Substitutions in an antibody Fv directed at a DUF503 domain-containing protein from Aerococcaceae

The antibody covers a mostly helical surface of this Aerococcaceae DUF503 domain-containing protein, centred on an exposed leucine, its neighbouring aspartates and the loop that follows them. All structures and effects on binding are a prediction model's presumably sensible estimates, and none has been measured.

Target sequence: MLVLVMEISIKLPYANSLKDKRSIRQSLVSQLKKGFSVSVRETAHQEDYQQLHLSLALVCLSELEGEQYAQRIEDFLYDFTLDKSCELQNVIWDILVVE

Starting design: VH: EVQLVQSGAEVKKPGASVKVSCKASGYTFDGYFVHWVRQAPGQGLEWIGGIRPPQGKTKYRRKFQGRVTMTADTSTSTVYMELSSLRSEDTAVYYCTRGLSPYRNFRLAYWGQGTLVTVSS VL: DVQVTQSPSSLSASVGDRVTITCRSSQSISDLALMIEFSWYLHKPGKAPQLLIYGDSDRASGVPDRFSGSGSGTDFTLTISSLQPEDFATYYCLQKLGVQLTFGQGTKVEIK

Predicted complex (target, then binder):
């Protein structure tokens, strides 16, 4: 079984509260699930309203399919951060073989 | 009060360039996308692209890539749109428009008064 | 590029009428269609456009309750429940697909 895993770090320089962060997080998580059918959760920096860290996973049929999804998700994240005035700090991904 | 005040009407010949300004006031300039939308005579609205200060990140409609350049001057809170290699089809009213909020930058909430650009030989 | 088809292109109506304007995206990829968002604008000659609806159904500040937006997937609708004299104008939908914005062709609402 092949699984795409991604770790995503976003800076939120215009968020002034955890409420502001929650609104952005909810929008991002919803769009990731609808657009890519991923499992996704916030896994770090929950108390920092100017940082958002998401982890996601997606089952893939091949390494090529996983790489294509990773690129499409990264392109989407860039566009999302333009719309939300966020800064995409880091995207790390790998394709894991799970026996 | 959010205001976007644009530069005056321009008359240009085909092949020239035009640079329209949009001075923003009544809000913190940084973090808001400013877009440009045009309307040719008898036609509908057409999105050209936008820019977000302070870093000056831009997004252009593909049709205009290579002919349009947008810049922002944070010291004067002014956005500029330059359109080059003008044709008669570029005759239009050009609007600058600001995003609704830093979280909803691609919903066009506040509009300038428009700038008529006429391209004629 | 993605096309946005707005219909009708014009209509004639009387004060008090219910008016419905529809926009449809040409986006064929079903996963991307789930990320389509529409906003609606009113435009009168000599005036700047005015935002009416964003996020498919959210009214902008100061917009009366008679304006409502609805829809999903690739099909979106603006409804004016009871047309008023100030509502005779041209209406535009605006598709947001990520950070690409595409206007519909416009619908001119004229007095009968």
């Amino acid at each position: 079984m092949l699984v795409l895993v991604m770790e995503i770090s976003i800076k939120l320089p215009y968020a002034n509260s955890l409420k502001d962060k929650r609104s952005i997080r909810q929008s991002l998580v919803s769009q990731l699930k609808k657009g890519f059918s991923v499992s996704v959760r916030e896994t770090a920096h929950q108390e920092d309203y100017q940082q958002l860290h998401l982890s996601l996973a997606l089952v893939c049929l091949s390494e090529l399919e996983g790489e294509q999804y990773a690129q499409r998700i990264e392109d989407f994240l860039y566009d999302f951060t333009l719309d939300k005035s966020c800064e995409l700090q880091n995207v790390i991904w790998d394709i894991l073989v799970v026996e | 009060e959010v205001q976007l005040v644009q530069s005056g009407a321009e008359v240009k010949k085909p092949g020239a360039s035009v640079k329209v300004s949009c001075k923003a006031s009544g809000y913190t300039f940084d973090g808001y996308f400013v877009h440009w939308v045009r309307q040719a005579p008898g036609q509908g609205l057409e999105w050209i692209g936008g820019i977000r200060p302070p870093q000056g990140k831009t997004k252009y409609r593909r049709k205009f890539q290579g002919r349009v350049t947008m810049t922002a001057d944070t010291s004067t809170s002014t956005v500029y749109m330059e359109l080059s290699s003008l044709r008669s089809e570029d005759t239009a009213v050009y609007y600058c428009t600001r995003g609704l909020s830093p979280y909803r930058n691609f919903r066009l909430a506040y509009w300038g008064q428009g700038t008529l650009v006429t391209v004629s030989s | 590029d993605v096309q946005v088809t707005q219909s009708p292109s014009s209509l004639s109506a009387s004060v008090g009428d219910r008016v419905t304007i529809t926009c449809r995206s040409s986006q064929s990829i079903s996963d991307l269609a789930l990320m389509i968002e529409f906003s609606w604008y009113l435009h009168k000659p000599g005036k700047a456009p005015q935002l009416l609806i964003y996020g498919d159904s959210d009214r902008a500040s100061g917009v009366p309750d008679r304006f409502s937006g609805s829809g999903s997937g690739t099909d979106f609708t603006l409804t004016i429940s009871s047309l008023q004299p100030e509502d005779f104008a041209t209406y535009y939908c605006l598709q947001k697909l990520g950070v690409q914005l595409t206007f519909g062709q416009g619908t001119k609402v004229e007095i009968k």

Numbering is sequential along each chain, not by an antibody scheme. Antibody residues are marked heavy-chain or light-chain, and unmarked residues belong to the target. Each mutant is made from, and compared with, the best design so far, called the template.

Heavy-chain Pro102Glu and light-chain Leu34Gln replace a proline whose backbone hydrogen-bonds to Ser85 and a leucine resting against Lys34. The mutant ranks far worse. It cannot be placed reliably on the target, so neither substitution can be singled out.

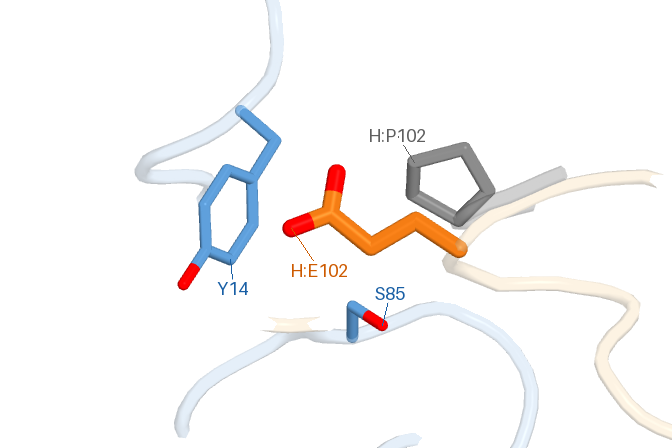
Heavy-chain Pro102Glu, overlaid on the template pose near Tyr14 and Ser85, with the old side chain gray, the new one orange and target residues blue. These views use one predicted model apiece and draw its polar contacts as dashes; only those that persist from model to model count as bonds in the text.

Heavy-chain Gly31Leu/Phe106Arg is combined with light-chain Leu34Glu. The glycine backbone bonds to Ser85, the phenylalanine covers Leu82 and Asp83, and the leucine meets Lys34. The set is predicted to be strongly deleterious, and no dependable complex emerges. Putting charges at hydrophobic contacts is one possible cause.

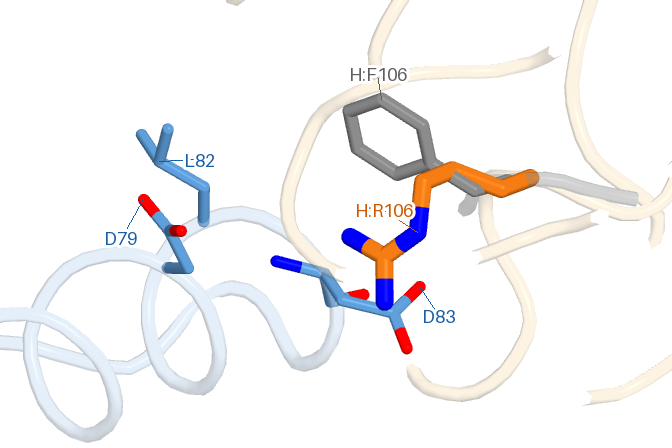
Heavy-chain Phe106Arg, overlaid on the template pose near Asp79, Leu82 and Asp83.

Heavy-chain Tyr103Phe/Arg107Asn alters a tyrosine that touches Ile24 and hydrogen-bonds to Asp20 and the Tyr14 backbone, and an arginine salt-bridged to Asp83. This mutant ranks better and becomes the template. The phenylalanine lies against Tyr14, Ala15, Asp20, Ile24 and Lys84, while the asparagine makes no lasting contact. Broader ring packing may outweigh the lost polar bonds, although the two substitutions are not separated.

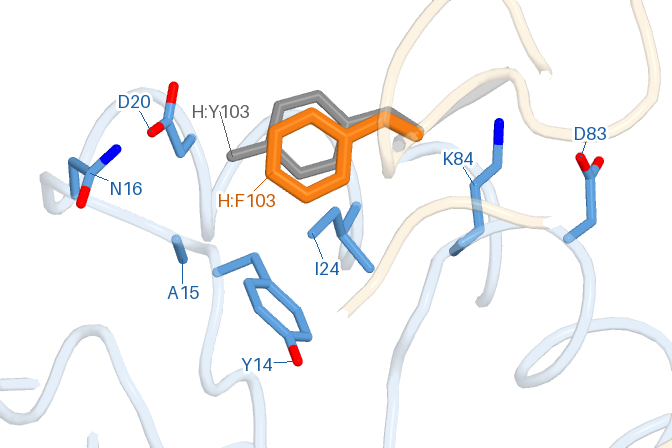
Heavy-chain Tyr103Phe among Tyr14, Ala15, Asp20, Ile24 and Lys84.

Heavy-chain Phe106Arg and light-chain Ala33Leu/Lys96Arg change the phenylalanine lying on Asp83, an alanine grazing Gly35 and a lysine salt-bridged to Asp83. Predicted binding is far worse, with no credible placement. Disturbing two partners of Asp83 at once may be responsible.

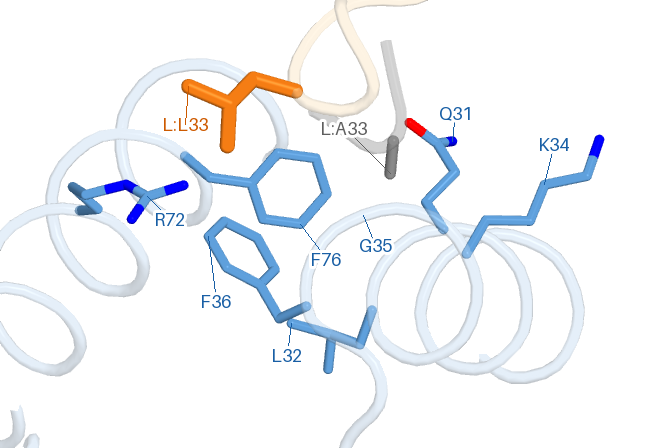
Light-chain Ala33Leu, overlaid on the template pose near Lys34, Gly35 and Phe36.

In heavy-chain Gly31Trp/Lys59Phe with light-chain Asp31Trp, aromatics replace a glycine bonded to Tyr14 and Ser85, a lysine that pairs with Asp79 and touches Leu82, and an aspartate with no regular partner. The result is markedly inferior by the score. The new rings reach Tyr14, Leu82, Phe36 and Arg72, but the salt bridge and the glycine's hydrogen bonds disappear, as do those from heavy-chain Arg52 to the target backbone. The added packing apparently cannot repay these losses.

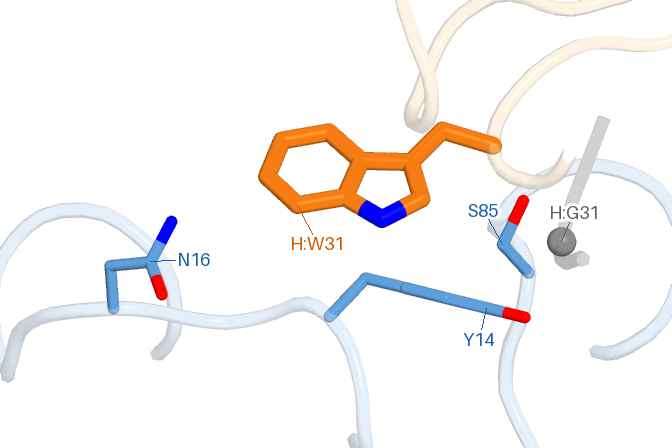
Heavy-chain Gly31Trp beside Tyr14, Asn16 and Ser85.

Heavy-chain Pro102Ala removes a ring that leans on Tyr14, at a position bonded to Ser85. It is predicted to be neutral and is not kept. Alanine loses the Tyr14 contact but preserves the backbone bonds, suggesting that the main chain matters more here than the ring.

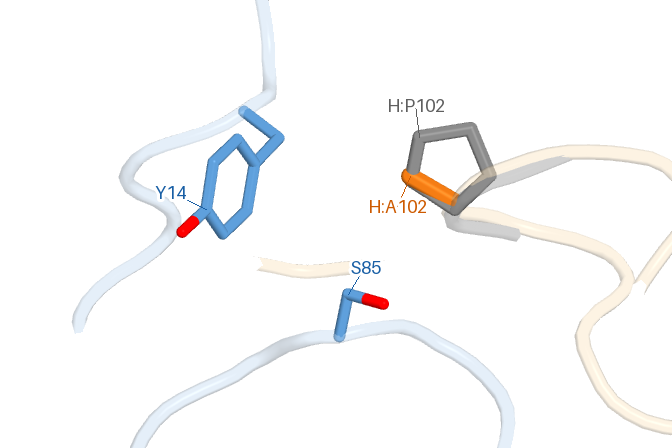
Heavy-chain Pro102Ala beside Tyr14 and Ser85.

Heavy-chain Gly31Ser/Phe103Glu changes the glycine bonded to Tyr14 and Ser85 and the ring lying among Tyr14, Asp20 and Ile24. The ranking hardly moves, and the template stays. Serine touches Tyr14 and keeps the Ser85 bond, while glutamate gives up the packing and sits near the like-charged Asp20. The contacts do not explain this tolerance.

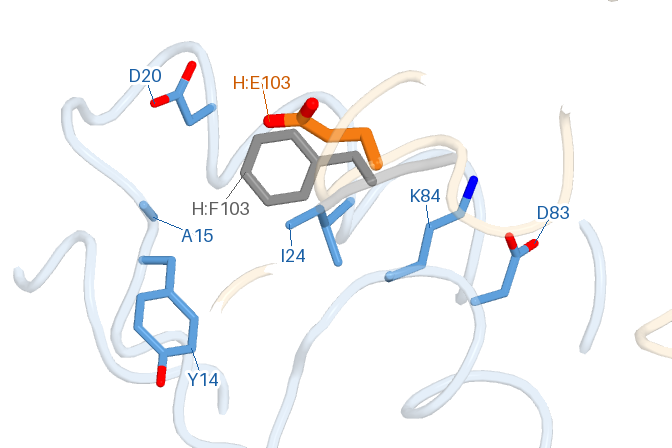
Heavy-chain Phe103Glu near Tyr14, Asp20 and Ile24.

Heavy-chain Phe103Lys replaces the same ring, with its contacts to Tyr14, Asp20 and Ile24, on its own. The mutant is predicted to bind worse. Lysine forms a salt bridge with Asp20 but loses the packing, so charge complementarity seems a poor guide at this position.

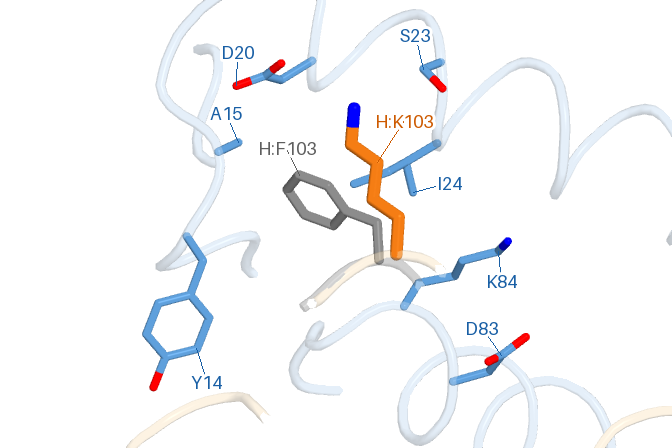
Heavy-chain Phe103Lys near Asp20, Ser23 and Ile24.

Heavy-chain Phe103Leu and light-chain Asp31Tyr exchange that broadly packed ring and the unengaged aspartate. Together they rank worse. Leucine packs only against Ile24, and the tyrosine merely brushes Lys34, Gly35 and Arg72. Reduced packing may contribute, though the glutamate mutant tolerates such a loss.

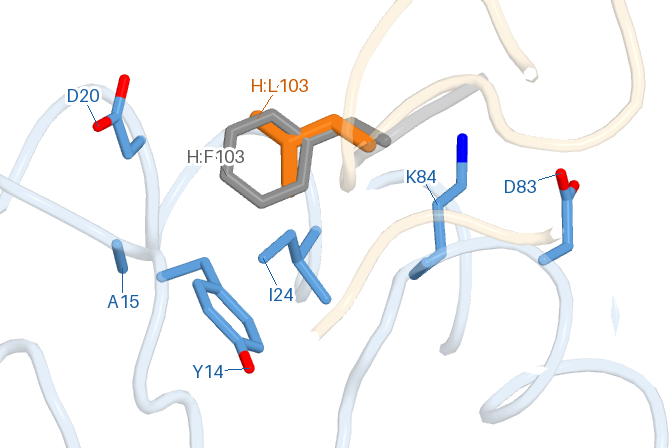
Heavy-chain Phe103Leu near Tyr14, Asp20 and Ile24.

Light-chain Ala33Asp puts a charge where alanine skims Gly35. The score is essentially unchanged, and alanine is retained. The aspartate finds no stable partner, consistent with a position at the rim of the interface.

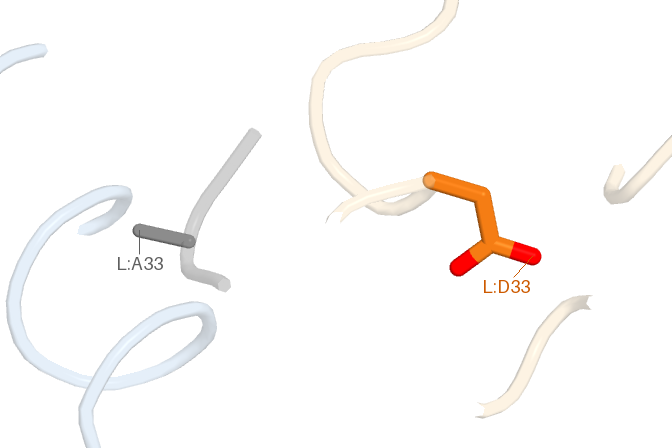
Light-chain Ala33Asp, with the template overlaid on the mutant pose and no target residue close enough to draw.

Light-chain Leu34Phe enlarges a leucine that has no persistent contact in the current template. The substitution is predicted to be beneficial and is carried forward. The ring reaches Gln31, Lys34, Gly35, Phe36 and Phe76, and heavy-chain Arg52 gains packing against Leu82. The larger, flat side chain probably spans a gap that leucine leaves open.

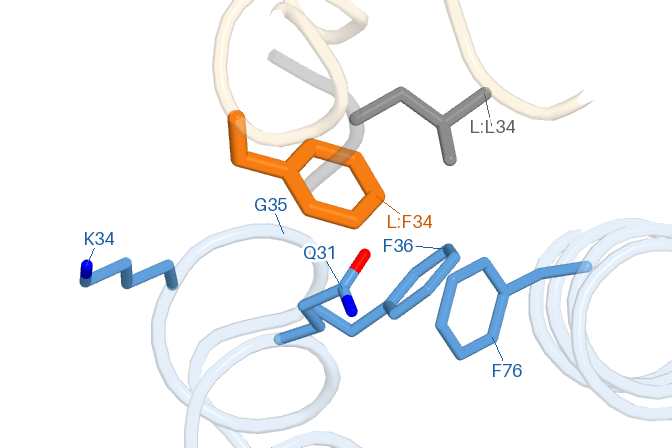
Light-chain Leu34Phe among Gln31, Lys34, Gly35, Phe36 and Phe76.

Heavy-chain Asp30Thr/Lys57Arg and light-chain Leu32Gly affect an aspartate just reaching Tyr14, a lysine lying on Leu82 and a leucine without a steady partner. This combination is inferior by the score. The arginine adds packing and a hydrogen bond at Tyr78, and other hydrogen bonds appear nearby. However, light-chain Phe34 loses Gln31 and Gly35, and light-chain Met35 loses Phe76, which may outweigh those gains.

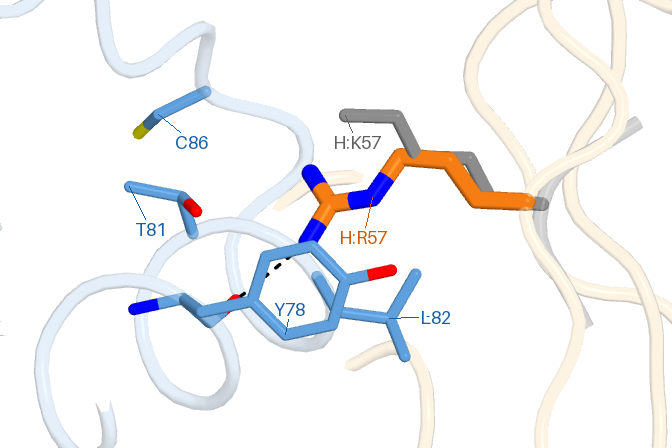
Heavy-chain Lys57Arg near Tyr78, Thr81, Leu82 and Cys86.

Heavy-chain Phe103Trp/Phe106Asn changes one ring that meets Tyr14, Asp20 and Ile24 and another that covers Asp83. The mutant ranks far worse, and its binding mode is unresolved. Tryptophan may be too bulky, but every mutant lacking heavy-chain Phe106 has fared this way, which implicates that ring without isolating it.

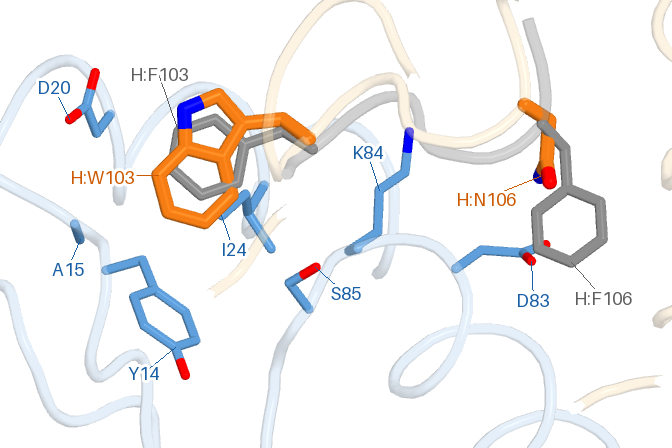
Heavy-chain Phe103Trp/Phe106Asn near Tyr14, Asp20, Ile24 and Asp83.

Heavy-chain Arg52Leu is combined with light-chain Asp31Glu/Phe38Ala. The arginine bonds to the Thr81 and Leu82 backbones and lies against Leu82 and Ser85, the aspartate grazes Arg72, and the phenylalanine has no regular target contact. The mutant is superior by the score and becomes the template. Leucine keeps the Leu82 packing, heavy-chain Gln55 bonds to Glu87, and heavy-chain Lys57 engages Tyr78 and Thr81, although heavy-chain Asn105 and light-chain Phe34 shed some contacts. A compact hydrophobic residue may let its neighbours settle, but the light-chain substitutions, neither in steady contact, could contribute indirectly.

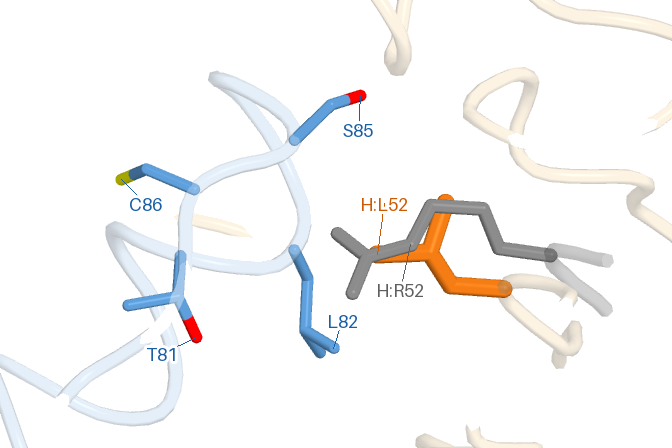
Heavy-chain Arg52Leu near Thr81, Leu82, Ser85 and Cys86.

Light-chain Gly98Leu adds a side chain where glycine makes no sustained contact. It is predicted to be deleterious. The leucine reaches Phe76 and light-chain Phe34 regains Gly35, so the contacts offer no explanation; the loop may depend on glycine's backbone freedom.

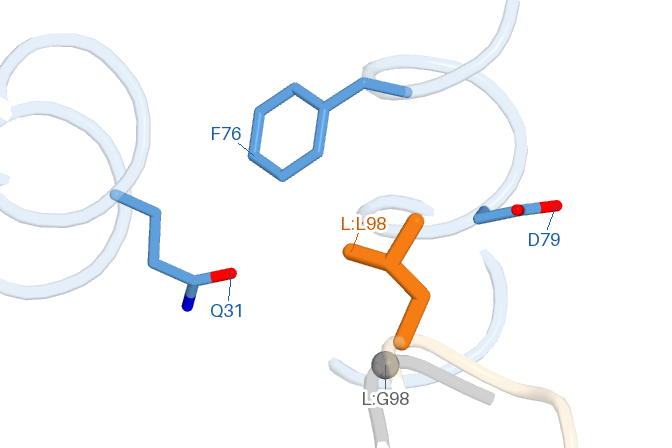
Light-chain Gly98Leu near Gln31, Phe76 and Asp79.

Heavy-chain Leu52Arg/Gln55Asp replaces the leucine on Leu82 and the glutamine bonded to Glu87. The pair is predicted to bind far worse. Arginine recovers its bond to the Thr81 backbone, but the aspartate has no partner and heavy-chain Lys57 loses its bonds to Thr81 and Cys86. Since earlier templates accommodate the arginine, repulsion between the aspartate and Glu87 plausibly adds to the cost.

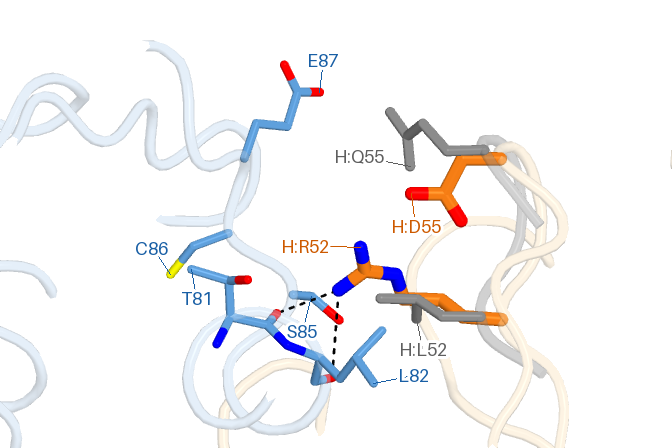
Heavy-chain Leu52Arg/Gln55Asp near Thr81, Leu82, Cys86 and Glu87.

Light-chain Leu32Gly, now alone, removes a side chain with no consistent hold on the target. It ranks about level with the template and is not adopted. Glycine only skims Lys34 and Gly35. This hints that the heavy-chain substitutions that accompanied it earlier caused that decline, although the template has since changed.

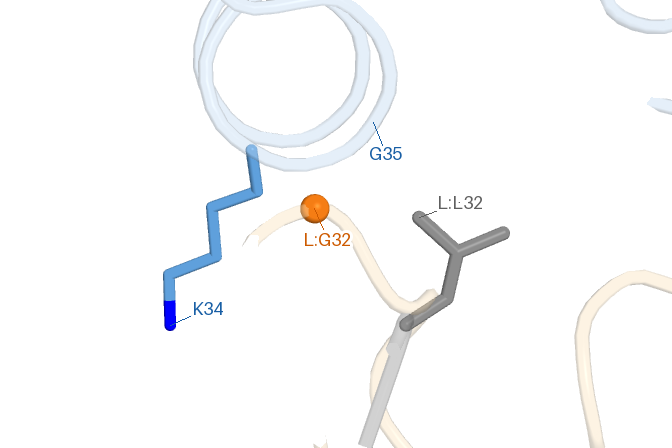
Light-chain Leu32Gly near Lys34 and Gly35, with the template overlaid on the mutant pose.

Heavy-chain Phe103His/Arg104His exchanges the ring on Tyr14, Asp20 and Ile24 and an arginine that scarcely reaches Asp83. The predicted effect is neutral, leaving the template in place. Heavy-chain His103 retains the packing and bonds to the Tyr14 backbone, while heavy-chain His104 remains marginal. One flat ring apparently stands in for another.

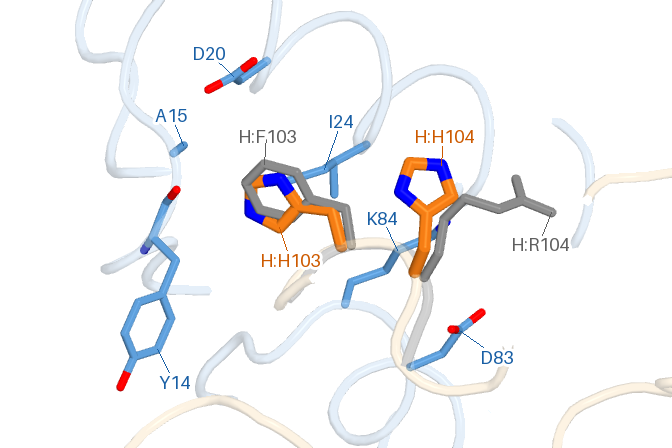
Heavy-chain Phe103His/Arg104His near Tyr14, Asp20, Ile24 and Asp83.

The best design carries heavy-chain Arg52Leu/Tyr103Phe/Arg107Asn and light-chain Asp31Glu/Leu34Phe/Phe38Ala. It ranks far better than the starting design, and its interface is predicted with confidence.

Final design: VH: EVQLVQSGAEVKKPGASVKVSCKASGYTFDGYFVHWVRQAPGQGLEWIGGILPPQGKTKYRRKFQGRVTMTADTSTSTVYMELSSLRSEDTAVYYCTRGLSPFRNFNLAYWGQGTLVTVSS VL: DVQVTQSPSSLSASVGDRVTITCRSSQSISELAFMIEASWYLHKPGKAPQLLIYGDSDRASGVPDRFSGSGSGTDFTLTISSLQPEDFATYYCLQKLGVQLTFGQGTKVEIK

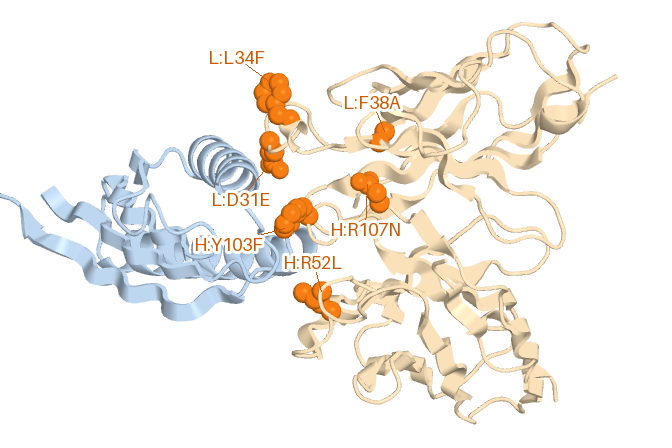
The final complex, with the target pale blue, the antibody pale orange and side chains that differ from the start as orange spheres.

The predictions favor a binder that surrounds Leu82 with hydrophobic side chains, here heavy-chain Phe33, Leu52 and Phe106, and meets Asp79 and Asp83 with heavy-chain Lys59 and light-chain Lys96. Hydrogen bonds secure the adjoining stretch: the heavy-chain Pro102 backbone holds Ser85, heavy-chain Asn105 holds Asp83 and Ser85, and heavy-chain Gln55 and Lys57 reach Glu87 and Thr81. On the flanks, the predictions favor flat rings, with phenylalanine or perhaps histidine at heavy-chain 103 and phenylalanine at light-chain 34. Light-chain 32 and 33 each tolerate a substitution without gain.

They disfavor lysine at heavy-chain 103 and leucine at light-chain 98. From combined substitutions only, they also argue against polar replacements for heavy-chain Phe106, acidic residues at heavy-chain 55 or 102, and trading established polar contacts for bulky aromatics.